Maturing a Minibinder Against an FAS1-like Dehydratase Domain-Containing Protein from Chloroflexota

Target sequence: MEHMPLQDLDSGHEFPPESLVISESEAAAYAAAVGDRSAQPSERVPSMAVIAAGLSRFIKQLGLADGTVEVVHASQEASFNRPITPGDILQIRATLKSNAERRGSRFATVEMLFVDDAGEAVAEASSLIVVNAS
Starting binder sequence: EHIRLDLLPNPKEPPPTLQQIAESILLPVGDFAEKVTKEEMREFLEEIAEIIEDYYEEAREEDEDEARFRLLRRLLRATRRFVRRLLRRQ

Every structure and every binding outcome described here was computed by a model, and none was measured in a laboratory.

1. The first mutant combined L76M and R80K, both in the binder's helix 3. In the starting design, L76 lay against the target's E70, V71 and V72, while R80 formed a salt bridge with the target's E70. The L76M, R80K variant was a keeper, predicted to bind the target better, and it became the current lead. M76 kept its old contacts and also reached the target's V130, V131 and N132. K80 gave up the salt bridge for a side-chain hydrogen bond to the backbone of the target's T68. Methionine's long, flexible, nonpolar side chain may have helped, though the pair was never separated.

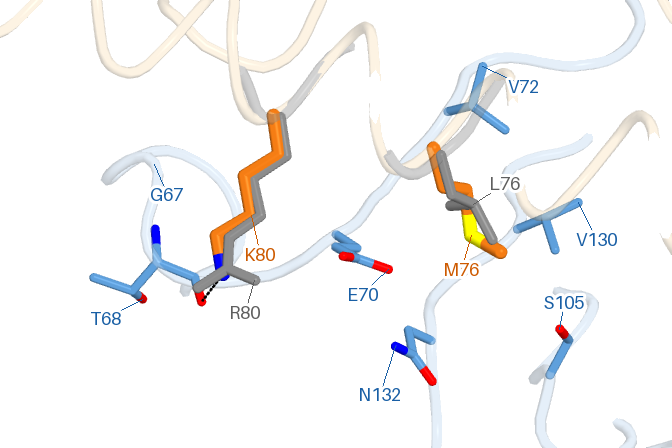
Close-up of L76M and R80K, old side chains gray, new ones orange and target residues blue, including E70, V72, V130 and N132. The close-ups each come from a single predicted structure, whose polar contacts are dashed; the text counts only contacts that most of the models share.

2. The next mutant carried one substitution, P28L, in the binder's helix 1. P28 made only marginal contact with the target's I59. With P28L made, binding of this binder to the target was predicted to be improved, so L28 was carried forward in the new current lead. L28 nestled among the target's I59, V71, V72 and H73. The likely reason is that a larger nonpolar side chain suits this largely nonpolar patch.

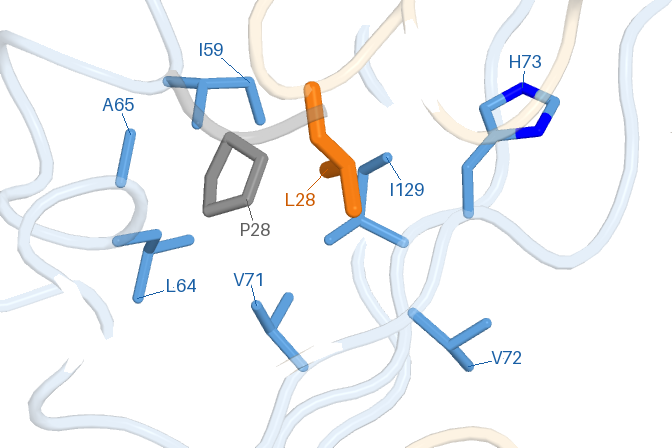
Close-up of P28L, with the target's I59, V71, V72 and H73 among the residues drawn.

3. This mutant paired R4P, in the binder's strand 1, with K80R in helix 3. R4 sat at the fringe of the target's Q76 and E77, and K80 rested against the target's G67, T68, V69 and E70. Compared with the current lead, the R4P, K80R variant was expected to bind the target far more weakly, and it was set aside. P4 touched the target as lightly as R4 had. R80 regained a salt bridge with the target's E70, but the binder's E1 lost its salt bridge with the target's R44. The contacts don't settle which substitution did the damage; losing a positive charge near the target's E77 may have contributed.

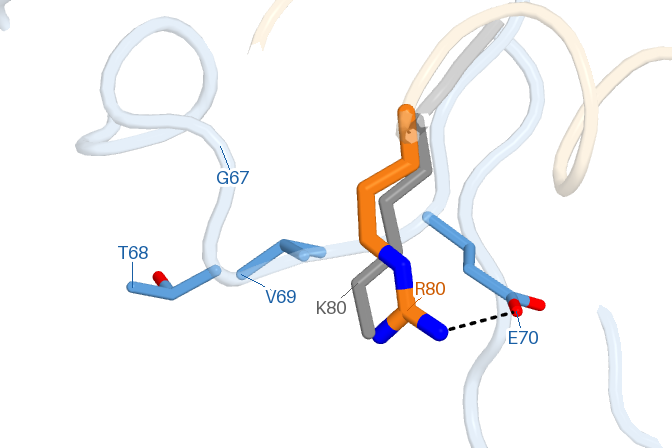
Close-up of K80R, with the target's G67, T68, V69 and E70.

4. Two neighbors in the binder's strand 1 changed together: H2I and I3L. H2 lay against the target's S79. I3 covered the target's M48, A78 and F80 and paired with A78 backbone to backbone. Here is what H2I and I3L did to this binder: by prediction, they left affinity about the same, and the current lead stayed in place. I2 had only slight contact with the target's A78 and S79, while L3 kept the backbone pairing and sat against the target's S47, M48 and F80. Leucine and isoleucine are similar in size and both nonpolar, which probably explains why position 3 tolerated the swap.

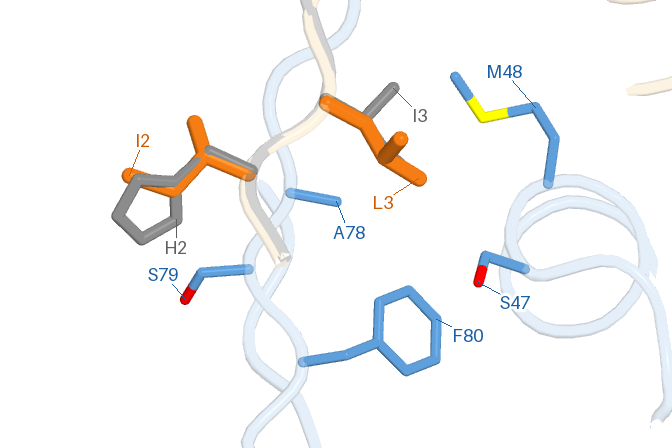
Close-up of H2I and I3L, with the target's S47, M48, A78, S79 and F80.

5. L7K was tested alone, in the loop after the binder's strand 1. L7 placed its side chain against the target's A74 and also held A74 through a backbone-to-backbone hydrogen bond. The L7K variant was a drop, predicted to bind the target far worse, and the current lead was unchanged. K7 kept the backbone bond but lost the side-chain packing. A charged lysine probably pays a price beside a small nonpolar alanine, where leucine fits comfortably.

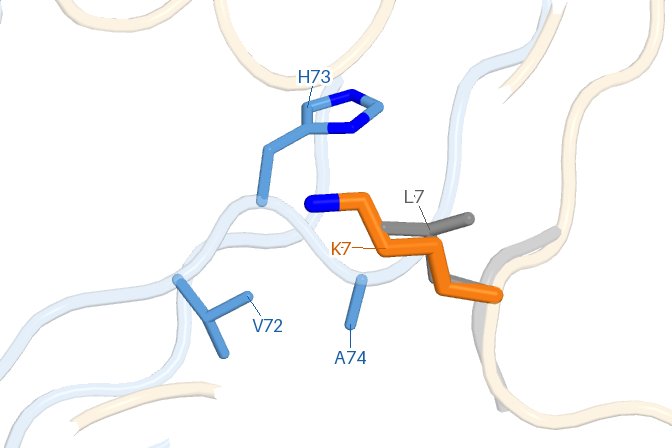
Close-up of L7K, with the target's V72, H73 and A74.

6. This mutant joined D6E, at the end of the binder's strand 1, with V29T in helix 1. D6 brushed the target's A74 and S75, and V29 only grazed the target's A65. With D6E and V29T made, binding of this binder to the target was predicted to be essentially untouched, so neither was carried forward. E6 gained a hydrogen bond to the target's S75 but came close to the like-charged E77 of the target; T29 had no lasting contact. The new bond and the nearby repulsion may have roughly offset each other.

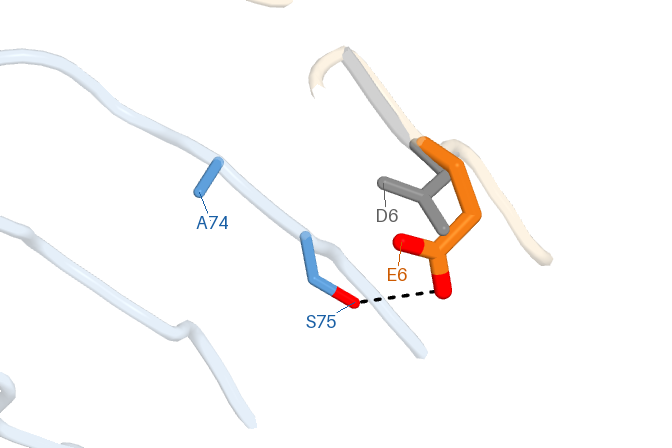
Close-up of D6E, with the target's A74 and S75.

7. Three substitutions came together: L5F in the binder's strand 1, and E66D and L87V in its helix 3. L5 was paired with the target's Q76 through the backbone, E66 formed a salt bridge with the target's R103, and L87 leaned on the target's D66. Compared with the current lead, this variant was expected to bind the target more tightly, and it became the new current lead. F5 kept the pairing and covered the target's M48, H73 and Q76. The binder's D66 kept the salt bridge, and V87 kept its contact. The broad aromatic ring of F5 is the likeliest contributor, but no mutant isolated it.

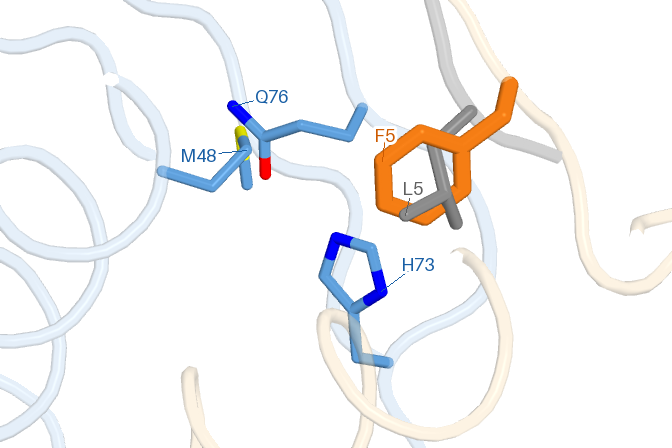
Close-up of L5F, with the target's M48, H73 and Q76.

8. E1W, at the start of the binder's strand 1, was combined with M41I in helix 2. E1 had a salt bridge with the target's R44, a hydrogen bond to S47 and backbone pairing with F80; M41 only skimmed the target's A33. Here is what E1W and M41I did to this binder: they lowered its predicted affinity, and the current lead stayed. W1 spread over the target's R44, F80, R82 and P83 and kept both hydrogen bonds, while I41 behaved like M41. The added contact gives no explanation for the loss; tryptophan's bulk may simply suit this edge poorly.

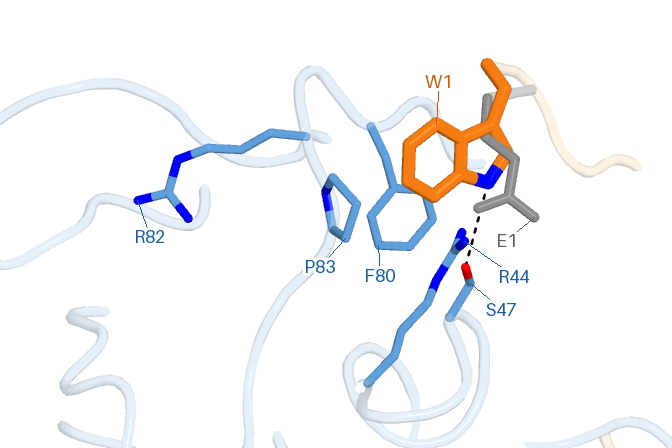
Close-up of E1W, with the target's R44, S47, F80, R82 and P83.

9. This mutant carried E1F and D6Y in the binder's strand 1 and R73S in helix 3. E1 held the target's R44, S47 and F80 as before, D6 now hydrogen-bonded to the target's S75, and the side chain of R73 hydrogen-bonded to the backbone of the target's R103 and to N132. The E1F, D6Y, R73S variant was a drop, predicted to bind the target worse, and was not kept. F1 sat against the target's S47 and F80, Y6 found a hydrogen bond to E77, and S73 lost all steady contact. Serine is probably too short to replace the arginine's bonds, though three changes were mixed here.

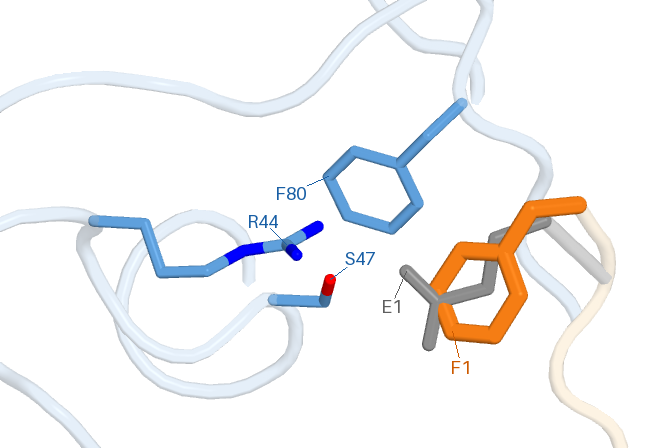
Close-up of E1F, with the target's R44, S47 and F80.

10. L7Q in the binder's first loop, L28F in helix 1 and K80H in helix 3 were made together. L7 covered the target's A74, L28 filled the space by I59, V71, V72 and H73, and K80 lay along G67 to E70. With these three made, binding of this binder to the target was predicted to be compromised, and the current lead stood. Q7 kept its contacts with A74, F28 added the target's I129, and H80 hydrogen-bonded to the backbone of V69. One possible cause is the polar glutamine beside nonpolar A74, but the trio can't be untangled.

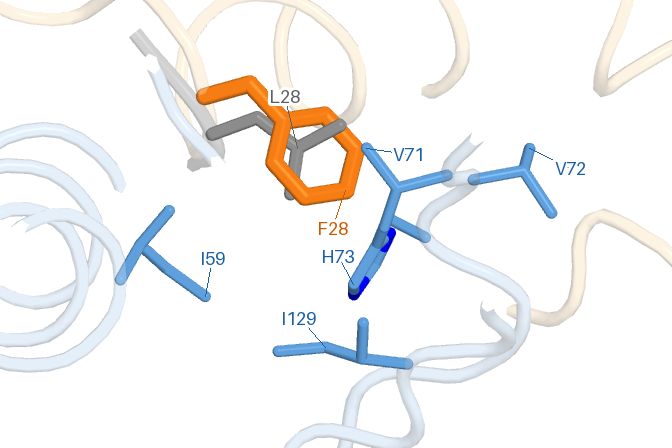
Close-up of L28F, with the target's I59, V71, V72, H73 and I129.

11. E23K and S24A changed adjacent positions in the binder's helix 1. E23 lay against the target's Y30, V34 and M48, while the side chain of S24 hydrogen-bonded to H73, including its backbone. Compared with the current lead, the E23K, S24A variant was expected to bind the target far more weakly, and it was rejected. K23 kept only V34, and A24 had little more than a glancing contact with H73. Alanine's side chain can't form hydrogen bonds, which probably accounts for part of the loss.

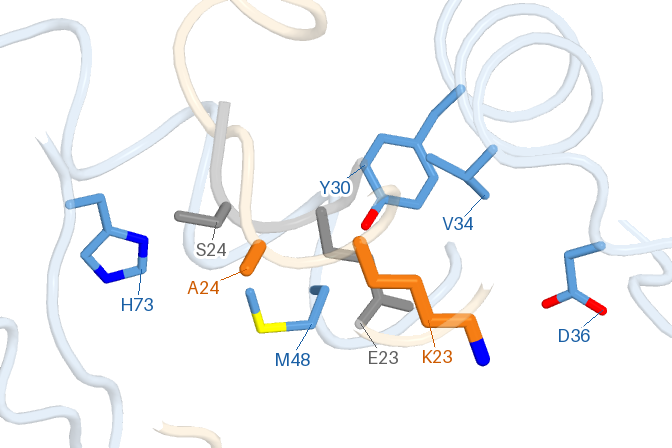
Close-up of E23K and S24A, with the target's Y30, V34, D36, M48 and H73.

12. The substitutions were L7F in the binder's first loop, L26I in helix 1 and R84K in helix 3. L7 covered the target's A74, L26 touched Y30, and the side chain of R84 hydrogen-bonded to the backbone of G67. Here is what the three did to this binder: they lowered its predicted affinity, and the current lead remained. F7 kept the contacts of L7, and I26 added the target's V34, but K84 hardly met G67. The lost hydrogen bond at position 84 may have mattered, although the design doesn't isolate it.

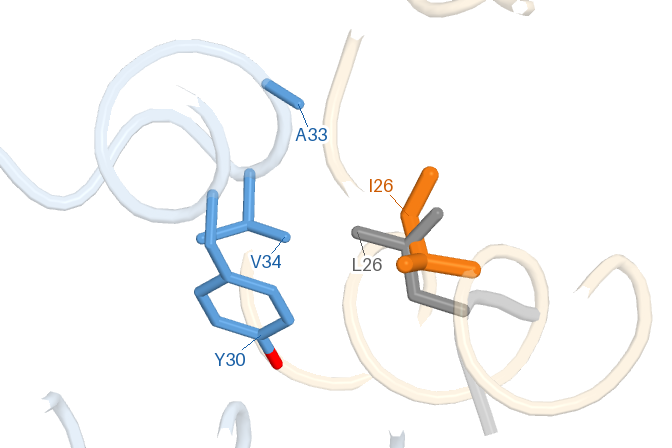
Close-up of L26I, with the target's Y30, A33 and V34.

13. E1V was tested alone at the start of the binder's strand 1. E1 still had its salt bridge with the target's R44, its hydrogen bond to S47 and its backbone pairing with F80. The E1V variant was neither a gain nor a loss, with predicted binding about the same, so E1 was retained. V1 kept only the backbone pairing. The side-chain contacts of E1 therefore seem to add little to the prediction.

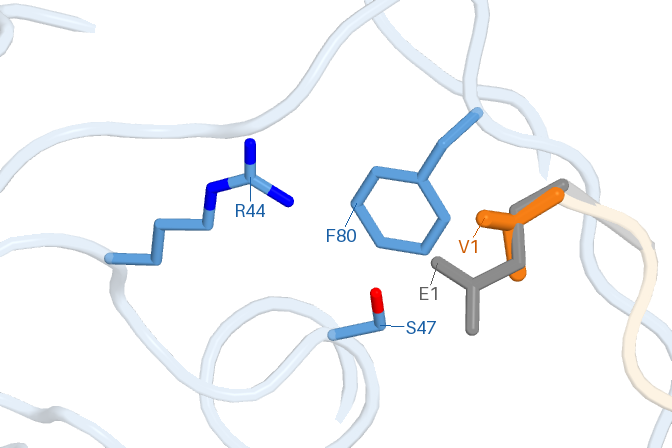
Close-up of E1V, with the target's R44, S47 and F80.

14. Q19L and L26N both fell in the binder's helix 1. Q19 rested on the target's V34, and L26 on Y30. With Q19L and L26N made, binding of this binder to the target was predicted to be severely compromised, and neither was kept. L19 touched the target's V34 and D36, and N26 touched Y30 and V34, so contacts at the two sites did not shrink. A polar asparagine facing aromatic and nonpolar target residues is a plausible cause, but not an isolated one.

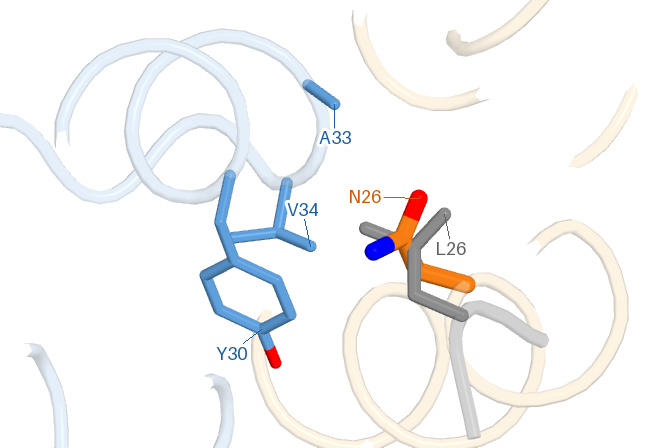
Close-up of L26N, with the target's Y30, A33 and V34.

15. F69V was a single substitution in the binder's helix 3. F69 lay across the target's R102, R103 and F107. Compared with the current lead, the F69V variant was expected to bind the target about as tightly, so F69 stayed. V69 made no steady contact, and the salt bridges from the binder's D65 and D66 to the target's arginines vanished too. The contacts don't explain why so much could be lost at so little predicted cost.

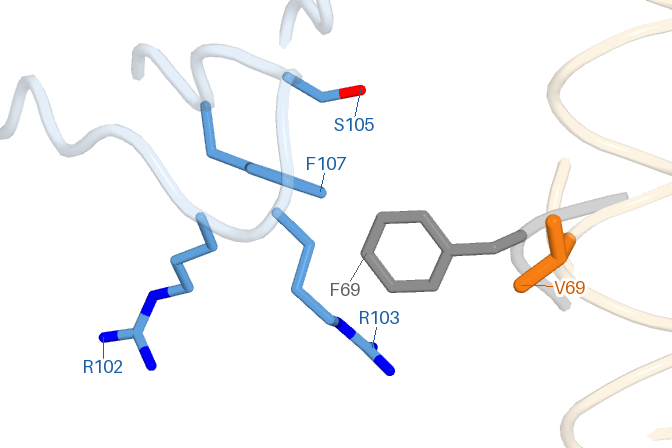
Close-up of F69V, with the target's R102, R103, S105 and F107.

16. This mutant combined A22W and L27Y in the binder's helix 1 with R73I in helix 3. A22 touched the target's V34, L27 was buried among M48, I51, A52, L55, H73 and Q76, and R73 hydrogen-bonded to R103 and N132. Here is what the three did to this binder: they lowered its predicted affinity sharply, and the current lead held. W22 and Y27 each gained a side-chain hydrogen bond to the target's backbone, at A33 and H73, but I73 merely grazed S105. Nonpolar isoleucine can't replace arginine's hydrogen bonds, a likely part of the problem.

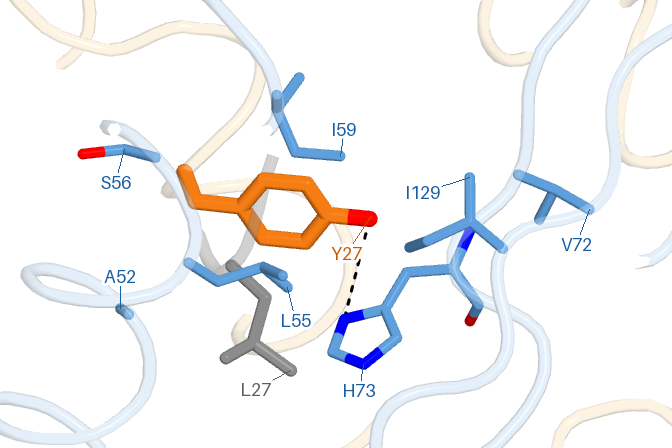
Close-up of L27Y, with the target's A52, L55, S56, I59 and H73 among the residues drawn.

17. Q19R in the binder's helix 1 was paired with E34D in the loop that follows. Q19 rested on the target's V34, and E34 on A29. The Q19R, E34D variant brought no gain and no loss in predicted binding, and the current lead was unchanged. R19 formed a salt bridge with the target's D36, while D34 nearly lost touch with A29. The new charge pairing may have been balanced by the weaker contact of the shorter aspartate.

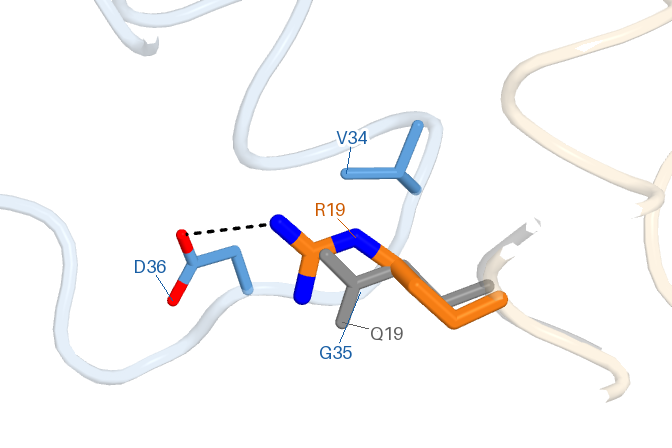
Close-up of Q19R, with the target's V34, G35 and D36.

18. L27S in the binder's helix 1 was combined with G30Y in the following loop. L27 was still buried among the target's M48, I51, A52, L55, H73 and Q76, while G30 came near only S56. With L27S and G30Y made, binding of this binder to the target was predicted to be improved, and this mutant became the current lead. S27 kept A52 and H73 and added a hydrogen bond to H73. The binder's Y30 settled against the target's own Y30, A52 and A53. The large aromatic side chain, where glycine had none, probably made up for the smaller serine, though the two were not tested apart.

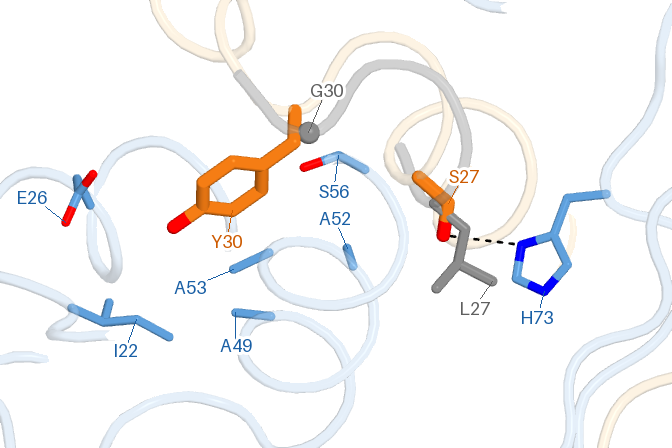
Close-up of L27S and G30Y, with the target's A52, A53, S56 and H73 among the residues drawn.

The last mutant was the best design overall, predicted to bind far better than the start. It carried L5F, L27S, P28L, G30Y, E66D, L76M, R80K and L87V.

Final binder sequence: EHIRFDLLPNPKEPPPTLQQIAESILSLVYDFAEKVTKEEMREFLEEIAEIIEDYYEEAREEDEDDARFRLLRRLMRATKRFVRRLVRRQ

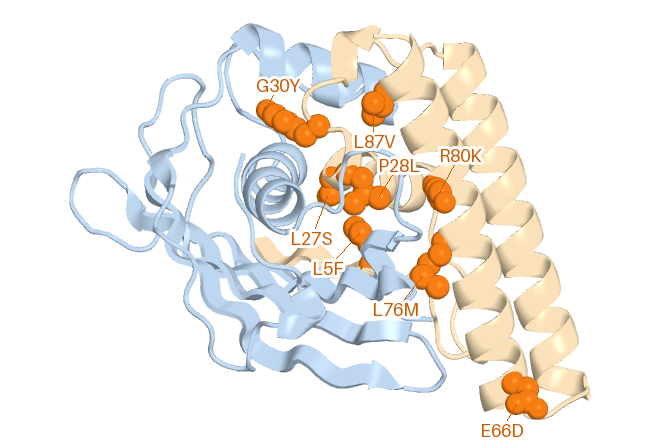
The whole final complex, target in pale blue and binder in pale orange, with the side chains that differ from the start shown as orange spheres.

What this target wants from a binder

The predictions favor a nonpolar edge strand and loop. Position 3 accepted isoleucine or leucine, position 5 probably gains from phenylalanine, and position 7 needs a nonpolar side chain against the target's A74; lysine there was clearly harmful. In helix 1, leucine at 28 suits the patch around the target's I59, and S24 appears worth keeping for its bond to H73. Tyrosine at 30 looks favorable beside the target's Y30, A52 and A53, but it was tested only alongside L27S.

In helix 3, methionine at 76 seems to suit the target's V71, V72 and V130. R73 is best left alone, since both mutants that replaced it fell, albeit with other changes present. Some visible contacts mattered less than they looked: E1V and F69V cost little in the model. The predictions advise against charge beside A74, and more tentatively against asparagine at 26, aromatics at 1 and proline at 4.